# Side-chain substitutions in a minibinder directed at CcdB

CcdB is a bacterial toxin that poisons DNA gyrase. The site considered here combines a mostly helical stretch near its C-terminus with neighbouring loops and strands, presenting both hydrophobic and acidic side chains.

Target sequence: MRCNAPRANGRPSLRRTAPSPTSSPHLLTDQFDVYANVGQNKNIPYVVVVQSKIFDAAPRRVVIPLVRKSTQSPTPSRVTPELTVAGHSVILQPLETTSVPLAVLNKPAGTLKDQGQLIIDALEELFTRSFG

The starting binder is a three-helix protein of 77 residues: SEEEREEAVKRIVIENFKREFRRLLEEGLLQSPEDIDLGEELMRRAIEEALARPERAEEIAREGVREWREGVERALS

Here is the predicted structure of the unmutated complex.
């Protein structure tokens, strides 16, 4: 004898997949687009998007920080190359790669597509370092 | 020498996975660190298999790379 068959009087549980609306058609990102970092760290003026625009419905983007070149920053290397954004020297920080909400990418600052080989080479080098 | 042969076998596998990583990067298909971790695990396994069967090293590497891409593409759905 079952004392308590729960009656689910809650919401009908069940429409789970409405397609997401295209809620922000003006906030499309593509690979190697650069955005100003809106955070408080003045040594990280920009981030660069790694993810293709085919994920335009996704709520987040994978980005790599670009730190300001200074006497306090690390010396550039193949895995932390020096790049140029809007006439400024910055250093790619692949080990600090992270995911951010799309909404924070709201201040475009150009593109690194013409320097994309340096970014790809850096990530590729980090990928193979532990095997050789 | 045997060491030179083992390094050549490892190089076959590593170059195949390196080439695929570059393709995944260029296509922008990597969405998280777990996609990279999968590739590293599959490469390690392929190296072990290829060292055990050096005559099949290229085939083993290509099979591992295919499994990586399939895993990445499955995560897209």
């Amino acid at each position: 004898m079952r004392c308590n068959a729960p009656r689910a009087n809650g919401r009908p549980s069940l429409r789970r997949t409405a397609p997401s609306p295209t809620s922000s058609p003006h906030l499309l990102t593509d690979q190697f687009d650069v955005y100003a970092n809106v955070g408080q760290n003045k040594n990280i003026p920009y981030v660069v998007v790694v993810q293709s625009k085919i994920f335009d419905a996704a709520p987040r983007r994978v980005v790599i920080p670009l730190v300001r070149k200074s006497t306090q920053s690390p010396t550039p290397s193949r895995v932390t190359p020096e790049l140029t954004v809007a006439g400024h020297s910055v250093i790619l920080q692949p080990l600090e790669t992270t995911s951010v909400p799309l909404a924070v990418l709201n201040k475009p600052a150009g593109t690194l597509k013409d320097q994309g080989q340096l970014i790809i080479d850096a990530l590729e080098e980090l990928f193979t370092r532990s095997f050789g | 020498s045997e060491e030179e042969r083992e390094e050549a076998v490892k190089r076959i596998v590593i170059e195949n996975f390196k080439r695929e990583f570059r393709r995944l990067l260029e296509e922008g298909l990597l969405q998280s660190p777990e996609d990279i971790d999968l590739g590293e695990e599959l490469m390690r396994r392929a190296i072990e298999e290829a060292l055990a069967r050096p005559e099949r090293a290229e085939e083993i590497a290509r099979e591992g790379v295919r499994e990586w891409r399939e895993g990445v593409e499955r995560a897209l759905s």

All structures are computed, and every change in binding is a model's prediction rather than a measurement. Each candidate is made from, and compared with, the working design, meaning the best one so far.

## Lys18Tyr, Glu27Ser and Gly39Lys

Binder Lys18, in the first helix, lies against target Glu124 and Thr128, while Glu27 and Gly39 graze target Ser52 and Phe127, respectively. This candidate is annotated as strongly affinity-lowering in the prediction. No reliable complex emerges. Removing a positive charge near Glu124 or crowding Phe127 could be responsible, but the effects cannot be separated.

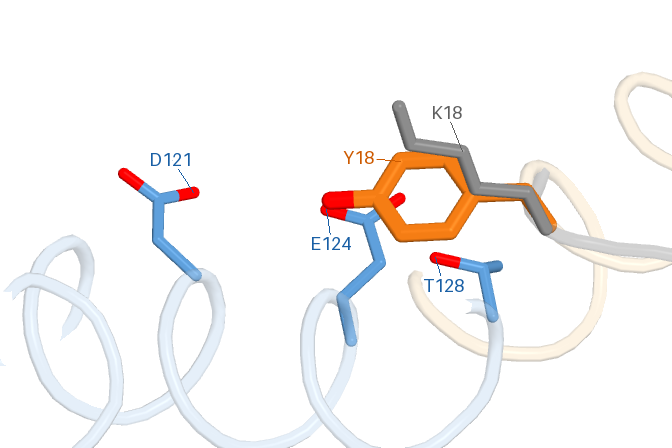
Lys18Tyr is overlaid on the earlier pose near target Asp121, Glu124 and Thr128, with the old side chain gray, the new one orange and target residues blue. The close-ups each come from a single predicted structure, whose polar contacts are dashed; the description keeps to bonds found in a majority of the models.

## Arg22Asp and Gln31Asp

Binder Arg22 rests on target Ile120 and forms salt bridges with Asp121 and Glu124; the binder's loop residue Gln31 meets target Phe55. I read the pair as a large loss for predicted binding. The model cannot place the binder with confidence. Charge repulsion between Asp22 and the target's acids is a plausible cause, although Asp31 may contribute.

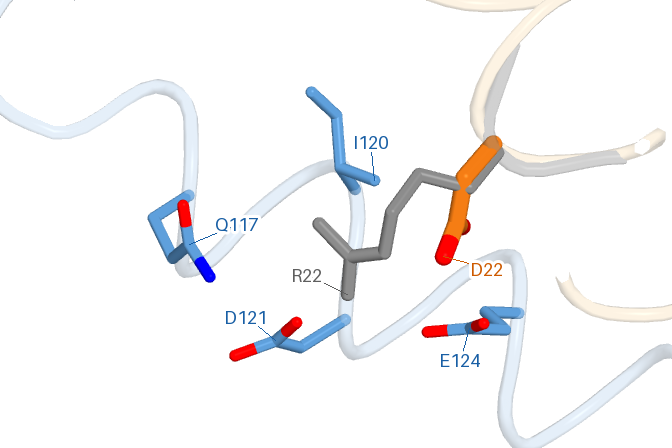
Arg22Asp is overlaid on the earlier pose beside target Gln117, Ile120, Asp121 and Glu124.

## Phe17Trp and Gln31Met

In the binder's first helix, Phe17 contacts target Phe127, while binder Gln31 adjoins target Phe55. The variant is predicted to bind far less avidly than the working design. Its pose is uncertain. The larger indole may not fit beside Phe127, but neither substitution is tested alone.

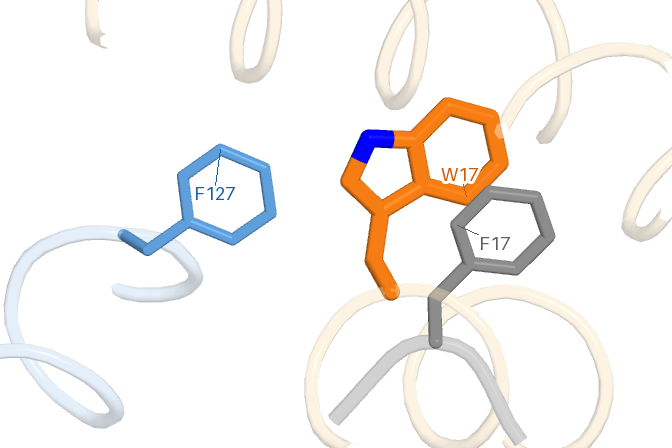
Phe17Trp is shown with target Phe127.

## Met43Arg

Met43, in the binder's second helix, touches target Phe127 and Phe131. If arginine is introduced, the computed verdict is severe impairment. No dependable pose remains. Methionine is flexible and nonpolar, and replacing it probably forces a charge into a hydrophobic contact with these rings.

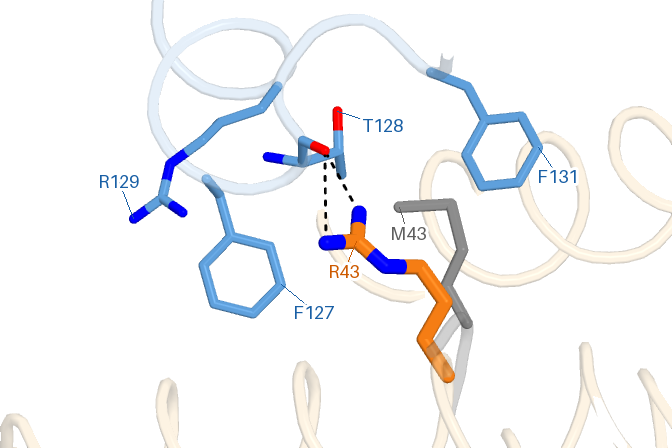
Met43Arg is shown among target Phe127, Thr128, Arg129 and Phe131.

## Trp68Glu

Binder Trp68 reaches target Phe127 from the third helix. Trp68Glu is annotated as sharply lowering predicted affinity. The binder again lacks a convincing placement. A short, charged side chain presumably cannot supply the nonpolar surface of a ring, either to Phe127 or to the binder's own core.

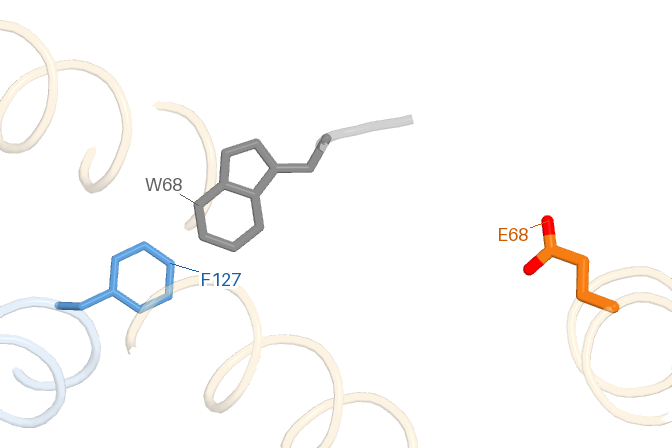
Trp68Glu is overlaid on the earlier pose next to target Phe127.

## Glu34Arg, Glu40Arg and Arg44Lys

All three positions lie in the binder's second helix. Glu34 has no stable target contact, Glu40 meets target Phe127 and Phe131, and Arg44 meets Phe131. As I read the prediction, the combination is a gain for binding, and it becomes the working design.

Arg40 now hydrogen-bonds to the backbone of target Leu126 and Phe127, Lys44 retains the Phe131 contact, and Arg34 stays unengaged. Arginine can donate hydrogen bonds to carbonyls exposed at a helix end, which glutamate cannot. This is an appealing explanation, though its contribution is not isolated.

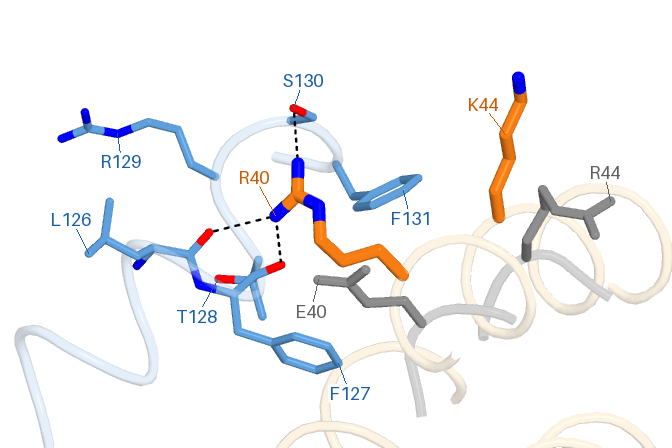
Glu40Arg and Arg44Lys are shown with target residues Leu126 through Phe131.

## Leu29Arg

Binder Leu29, in the loop after the first helix, initially touches target Phe55 but has no persistent contact in the working design. The Leu29Arg variant is expected to bind more avidly and is carried forward. Arg29 lies against Phe55, although binder Arg40 loses its hydrogen bond to target Leu126. Arginine's reach and flat, charged tip may suit an aromatic ring at the interface edge.

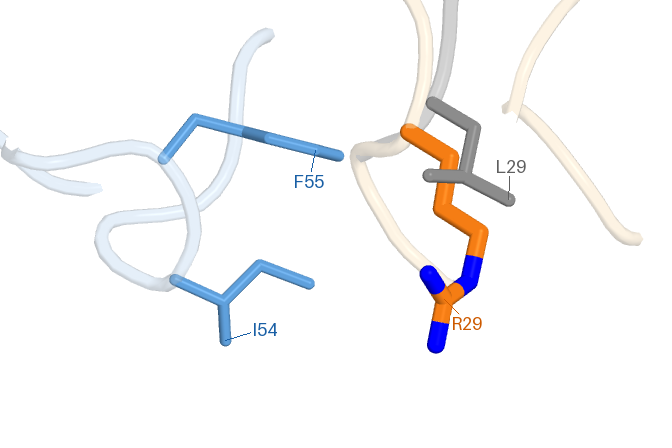
Leu29Arg is shown near target Ile54 and Phe55, with the old binder overlaid on the new pose.

## Ser32Asp and Trp68Tyr

The binder's loop residue Ser32 brushes target Val62, and Trp68 contacts target Phe127. With both substitutions, the computed verdict is a large improvement, and this becomes the working design.

Asp32 and Tyr68 keep much the same contacts as their predecessors. The gains appear elsewhere: binder Gln31 reaches target Gln51, and binder Pro33 settles against target Thr97 and Ser99. Aspartate may stabilize the start of the second helix, or the smaller ring may permit closer seating while preserving the aromatic surface that glutamate lacks. Neither can be credited alone.

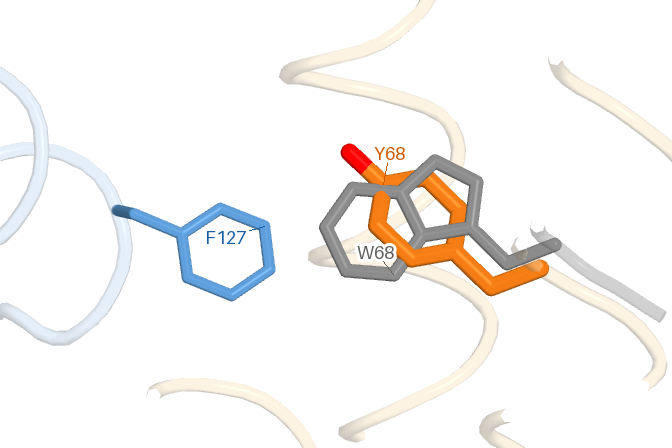
Trp68Tyr is shown beside target Phe127.

## Gln31Pro, Ile36Leu and Arg40Gln

Binder Gln31 contacts target Gln51 and Phe55, and Ile36 skims target Leu123 and Phe127. In the current model, binder Arg40 hydrogen-bonds to the backbone of target Leu126, Phe127 and Arg129. The candidate is annotated as greatly lowering predicted affinity.

Pro31 disengages, and Gln40 keeps only the hydrogen bond to Phe127. Binder Arg22 loses a hydrogen bond to target Gln117, and Pro33 leaves target Thr98 and Ser99. These losses apparently outweigh new packing of binder Leu36 against Phe127 and binder Leu30 against target Val50.

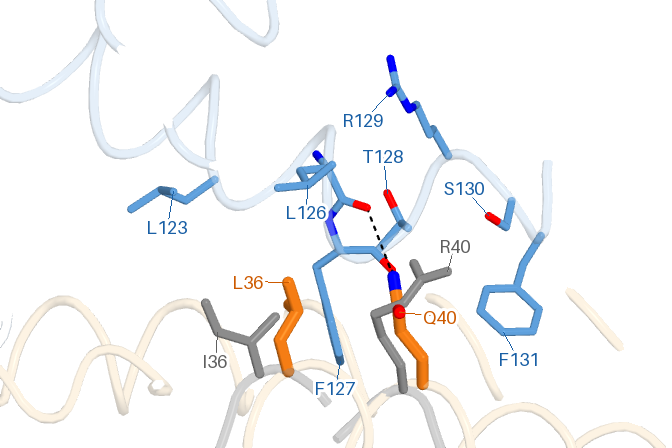
Arg40Gln and Ile36Leu are shown with target Leu123 and Leu126 through Phe131.

## Lys44Arg and Leu76Tyr

Binder Lys44 touches target Phe131, and Leu76, near the end of the third helix, touches target Phe55. I take the pair to be neutral for predicted binding, so the working design stands. Arg44 preserves its contact, whereas Tyr76 makes no lasting one, suggesting that position 76 contributes little.

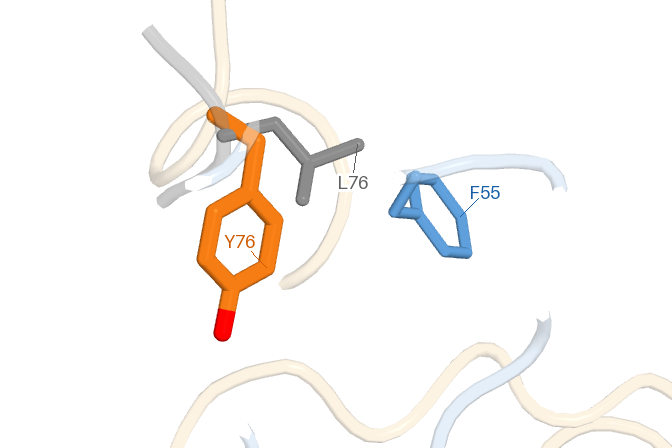
Leu76Tyr is shown with target Phe55.

## Ile14Ser, Gly39Met and Arg40Gln

Ile14, in the binder's first helix, contacts target Phe131, Gly39 lies just within reach of target Phe127, and Arg40 bonds to the nearby target backbone. This variant is predicted to bind much less avidly than the working design. No trustworthy pose is obtained. Lost nonpolar surface, added bulk and fewer hydrogen bonds are all possible causes.

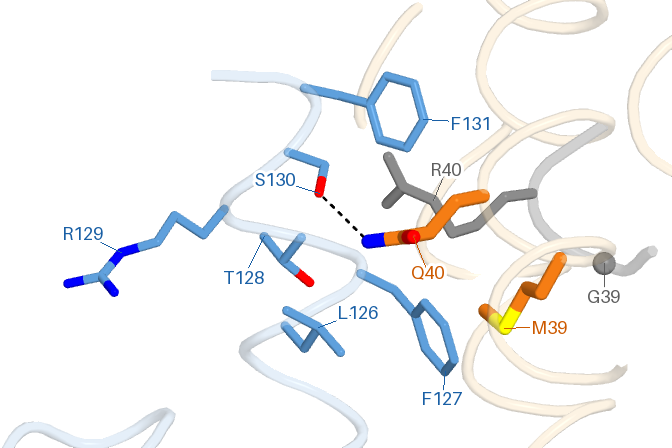
Arg40Gln and Gly39Met are shown with target residues Leu126 through Phe131.

## Glu26Arg and Gln31Val

Binder Glu26, in the first helix, lightly contacts the target's Gln31, Gln117 and Ile120. The binder's own Gln31 meets target Gln51 and Phe55. If both are replaced, the predicted verdict is essentially no change, and neither substitution is retained.

Arg26 remains peripheral, and Val31 keeps the glutamine's contacts, so an amide seems unnecessary there. Binder Leu30 gains packing against target Val62, while Arg22 loses its hydrogen bond to Gln117.

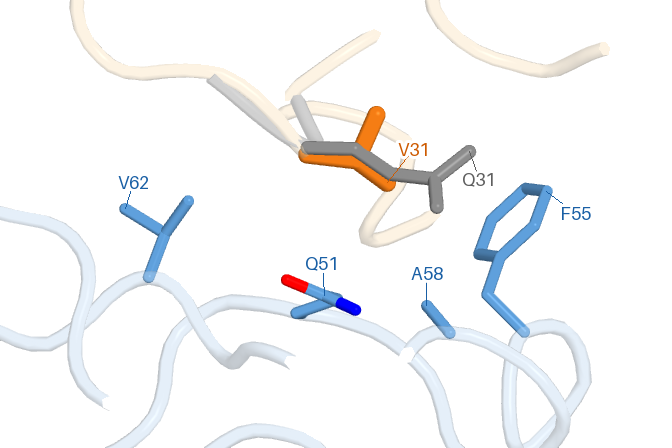
Gln31Val is shown among target Gln51, Phe55, Ala58 and Val62.

## Ile14Ser and Gly39Met

These substitutions at binder Ile14, beside target Phe131, and Gly39, near target Phe127, now recur with Arg40 intact. The prediction annotates the pair as strongly affinity-lowering. The pose is unresolved, so the earlier collapse does not require Arg40Gln. Serine may leave Phe131 poorly covered, or methionine may intrude where glycine leaves room.

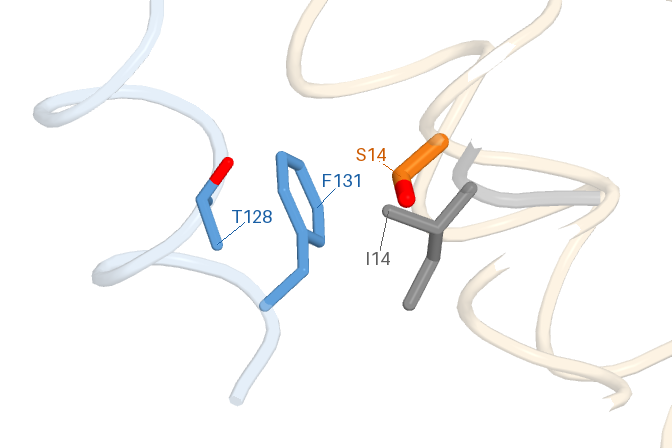
Ile14Ser is shown near target Thr128 and Phe131.

## Arg29Ala, Gln31Pro and Met43Tyr

Binder Arg29 and Gln31 both contact target Phe55, with Gln31 also reaching target Gln51, while Met43 adjoins target Phe127 and Phe131. In my reading, this is a major loss for predicted binding. The model finds no secure arrangement. Alanine shortens the loop's reach, proline constrains its backbone and tyrosine adds rigid bulk near Phe127; any of these might be responsible.

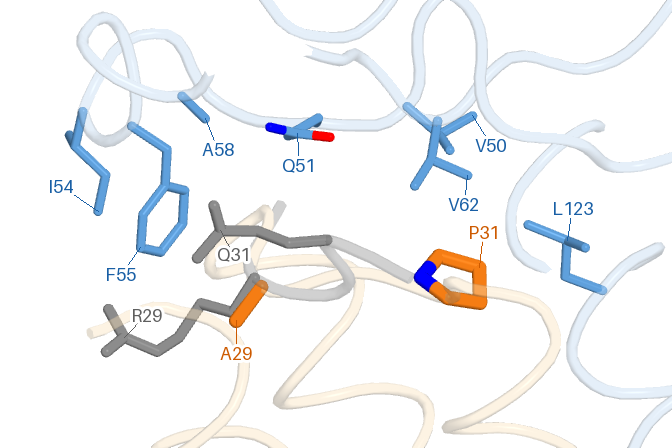
Gln31Pro and Arg29Ala are overlaid on the earlier pose near target Gln51, Ile54, Phe55 and Val62.

## Phe21Leu and Leu30Asn

Phe21, in the binder's first helix, spans target Leu123, Glu124 and Phe127, while the loop residue Leu30 grazes target Gln51 and Val62. The variant is expected to bind far less avidly than the working design.

Leu21 no longer reaches Leu123, and Asn30 disengages. Binder Gln31 also loses target Phe55, and Pro33 loses target Thr98 and Ser99. Reduced nonpolar surface at either position may loosen the whole loop's seating.

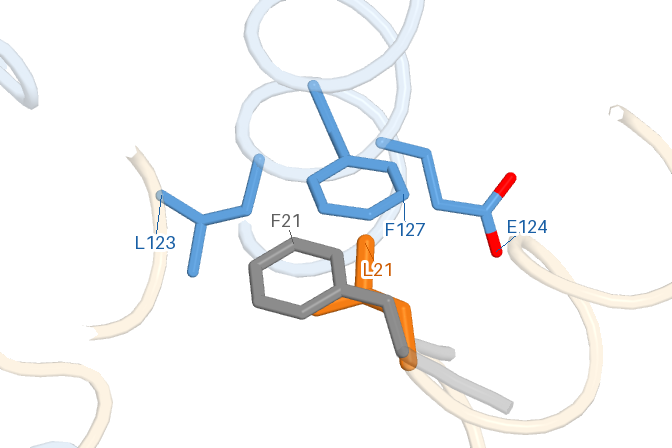
Phe21Leu is shown with target Leu123, Glu124 and Phe127.

## Phe21Trp, Arg22Glu and Lys44Val

Binder Phe21 lies against target Leu123, Glu124 and Phe127, Arg22 bonds to target Gln117, Asp121 and Glu124, and Lys44 touches target Phe131. With these substitutions, the modelled verdict is severe impairment. No credible pose results. As with aspartate at position 22, repulsion is a likely contributor, although tryptophan's bulk and valine's short reach could also matter.

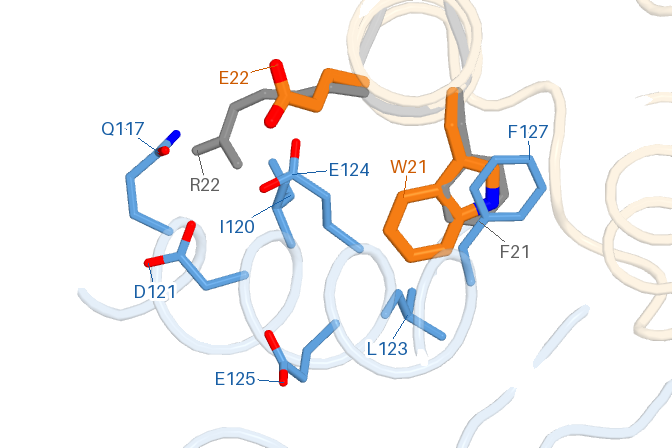
Phe21Trp and Arg22Glu are overlaid on the earlier pose near target Ile120, Asp121, Leu123, Glu124 and Phe127.

## Leu76Asp

Binder Leu76 contacts target Phe55. Leu76Asp is annotated as affinity-preserving in the prediction, leaving the working design unchanged. Asp76 only brushes the ring. Together with the tyrosine result, this suggests that the contact is dispensable.

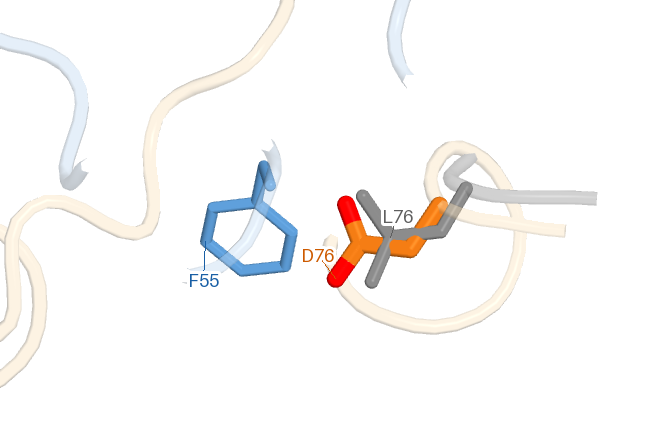
Leu76Asp is shown beside target Phe55.

## The final design and the preferences of the site

The best design overall carries Leu29Arg, Ser32Asp, Glu34Arg, Glu40Arg, Arg44Lys and Trp68Tyr. Its interface is confidently modelled, and its predicted binding is far better than that of the starting design.

Final sequence: SEEEREEAVKRIVIENFKREFRRLLEEGRLQDPRDIDLGRELMKRAIEEALARPERAEEIAREGVREYREGVERALS

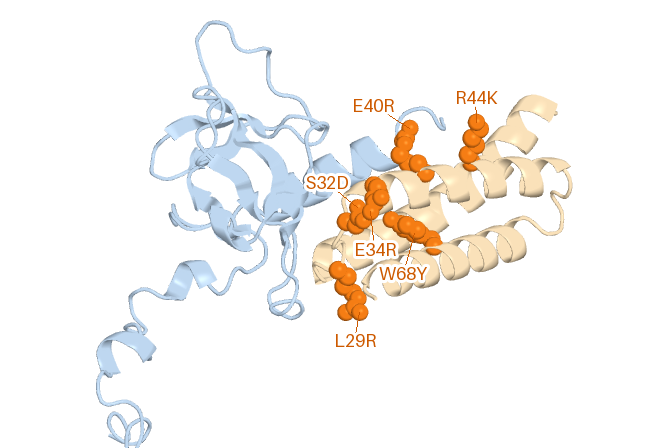
The final complex shows the target in pale blue, the binder in pale orange and the side chains that differ from the start as orange spheres.

The predictions favor a nonpolar cradle for target Phe127 and Phe131, formed by binder Ile14, Phe17, Phe21, Met43, Ile47 and an aromatic residue at 68. Around it, they favor arginine at binder position 22, facing target Asp121 and Glu124, and at 40, where it can bond to the target backbone. In the binder's loop, Arg29 is favored against target Phe55, and the best design seats Pro33 against target Val62 and Thr97 through Ser99. Binder position 76 is permissive, and positions 26, 31 and 44 accept at least some changes.

The clearest thing the predictions disfavor is charge within the cradle, as with Arg43 or Glu68. Acidic residues at binder position 22, proline at 31, added bulk at 39, a smaller side chain at 14 and resized side chains at 17 or 21 also appear best avoided, although that evidence comes only from combined substitutions.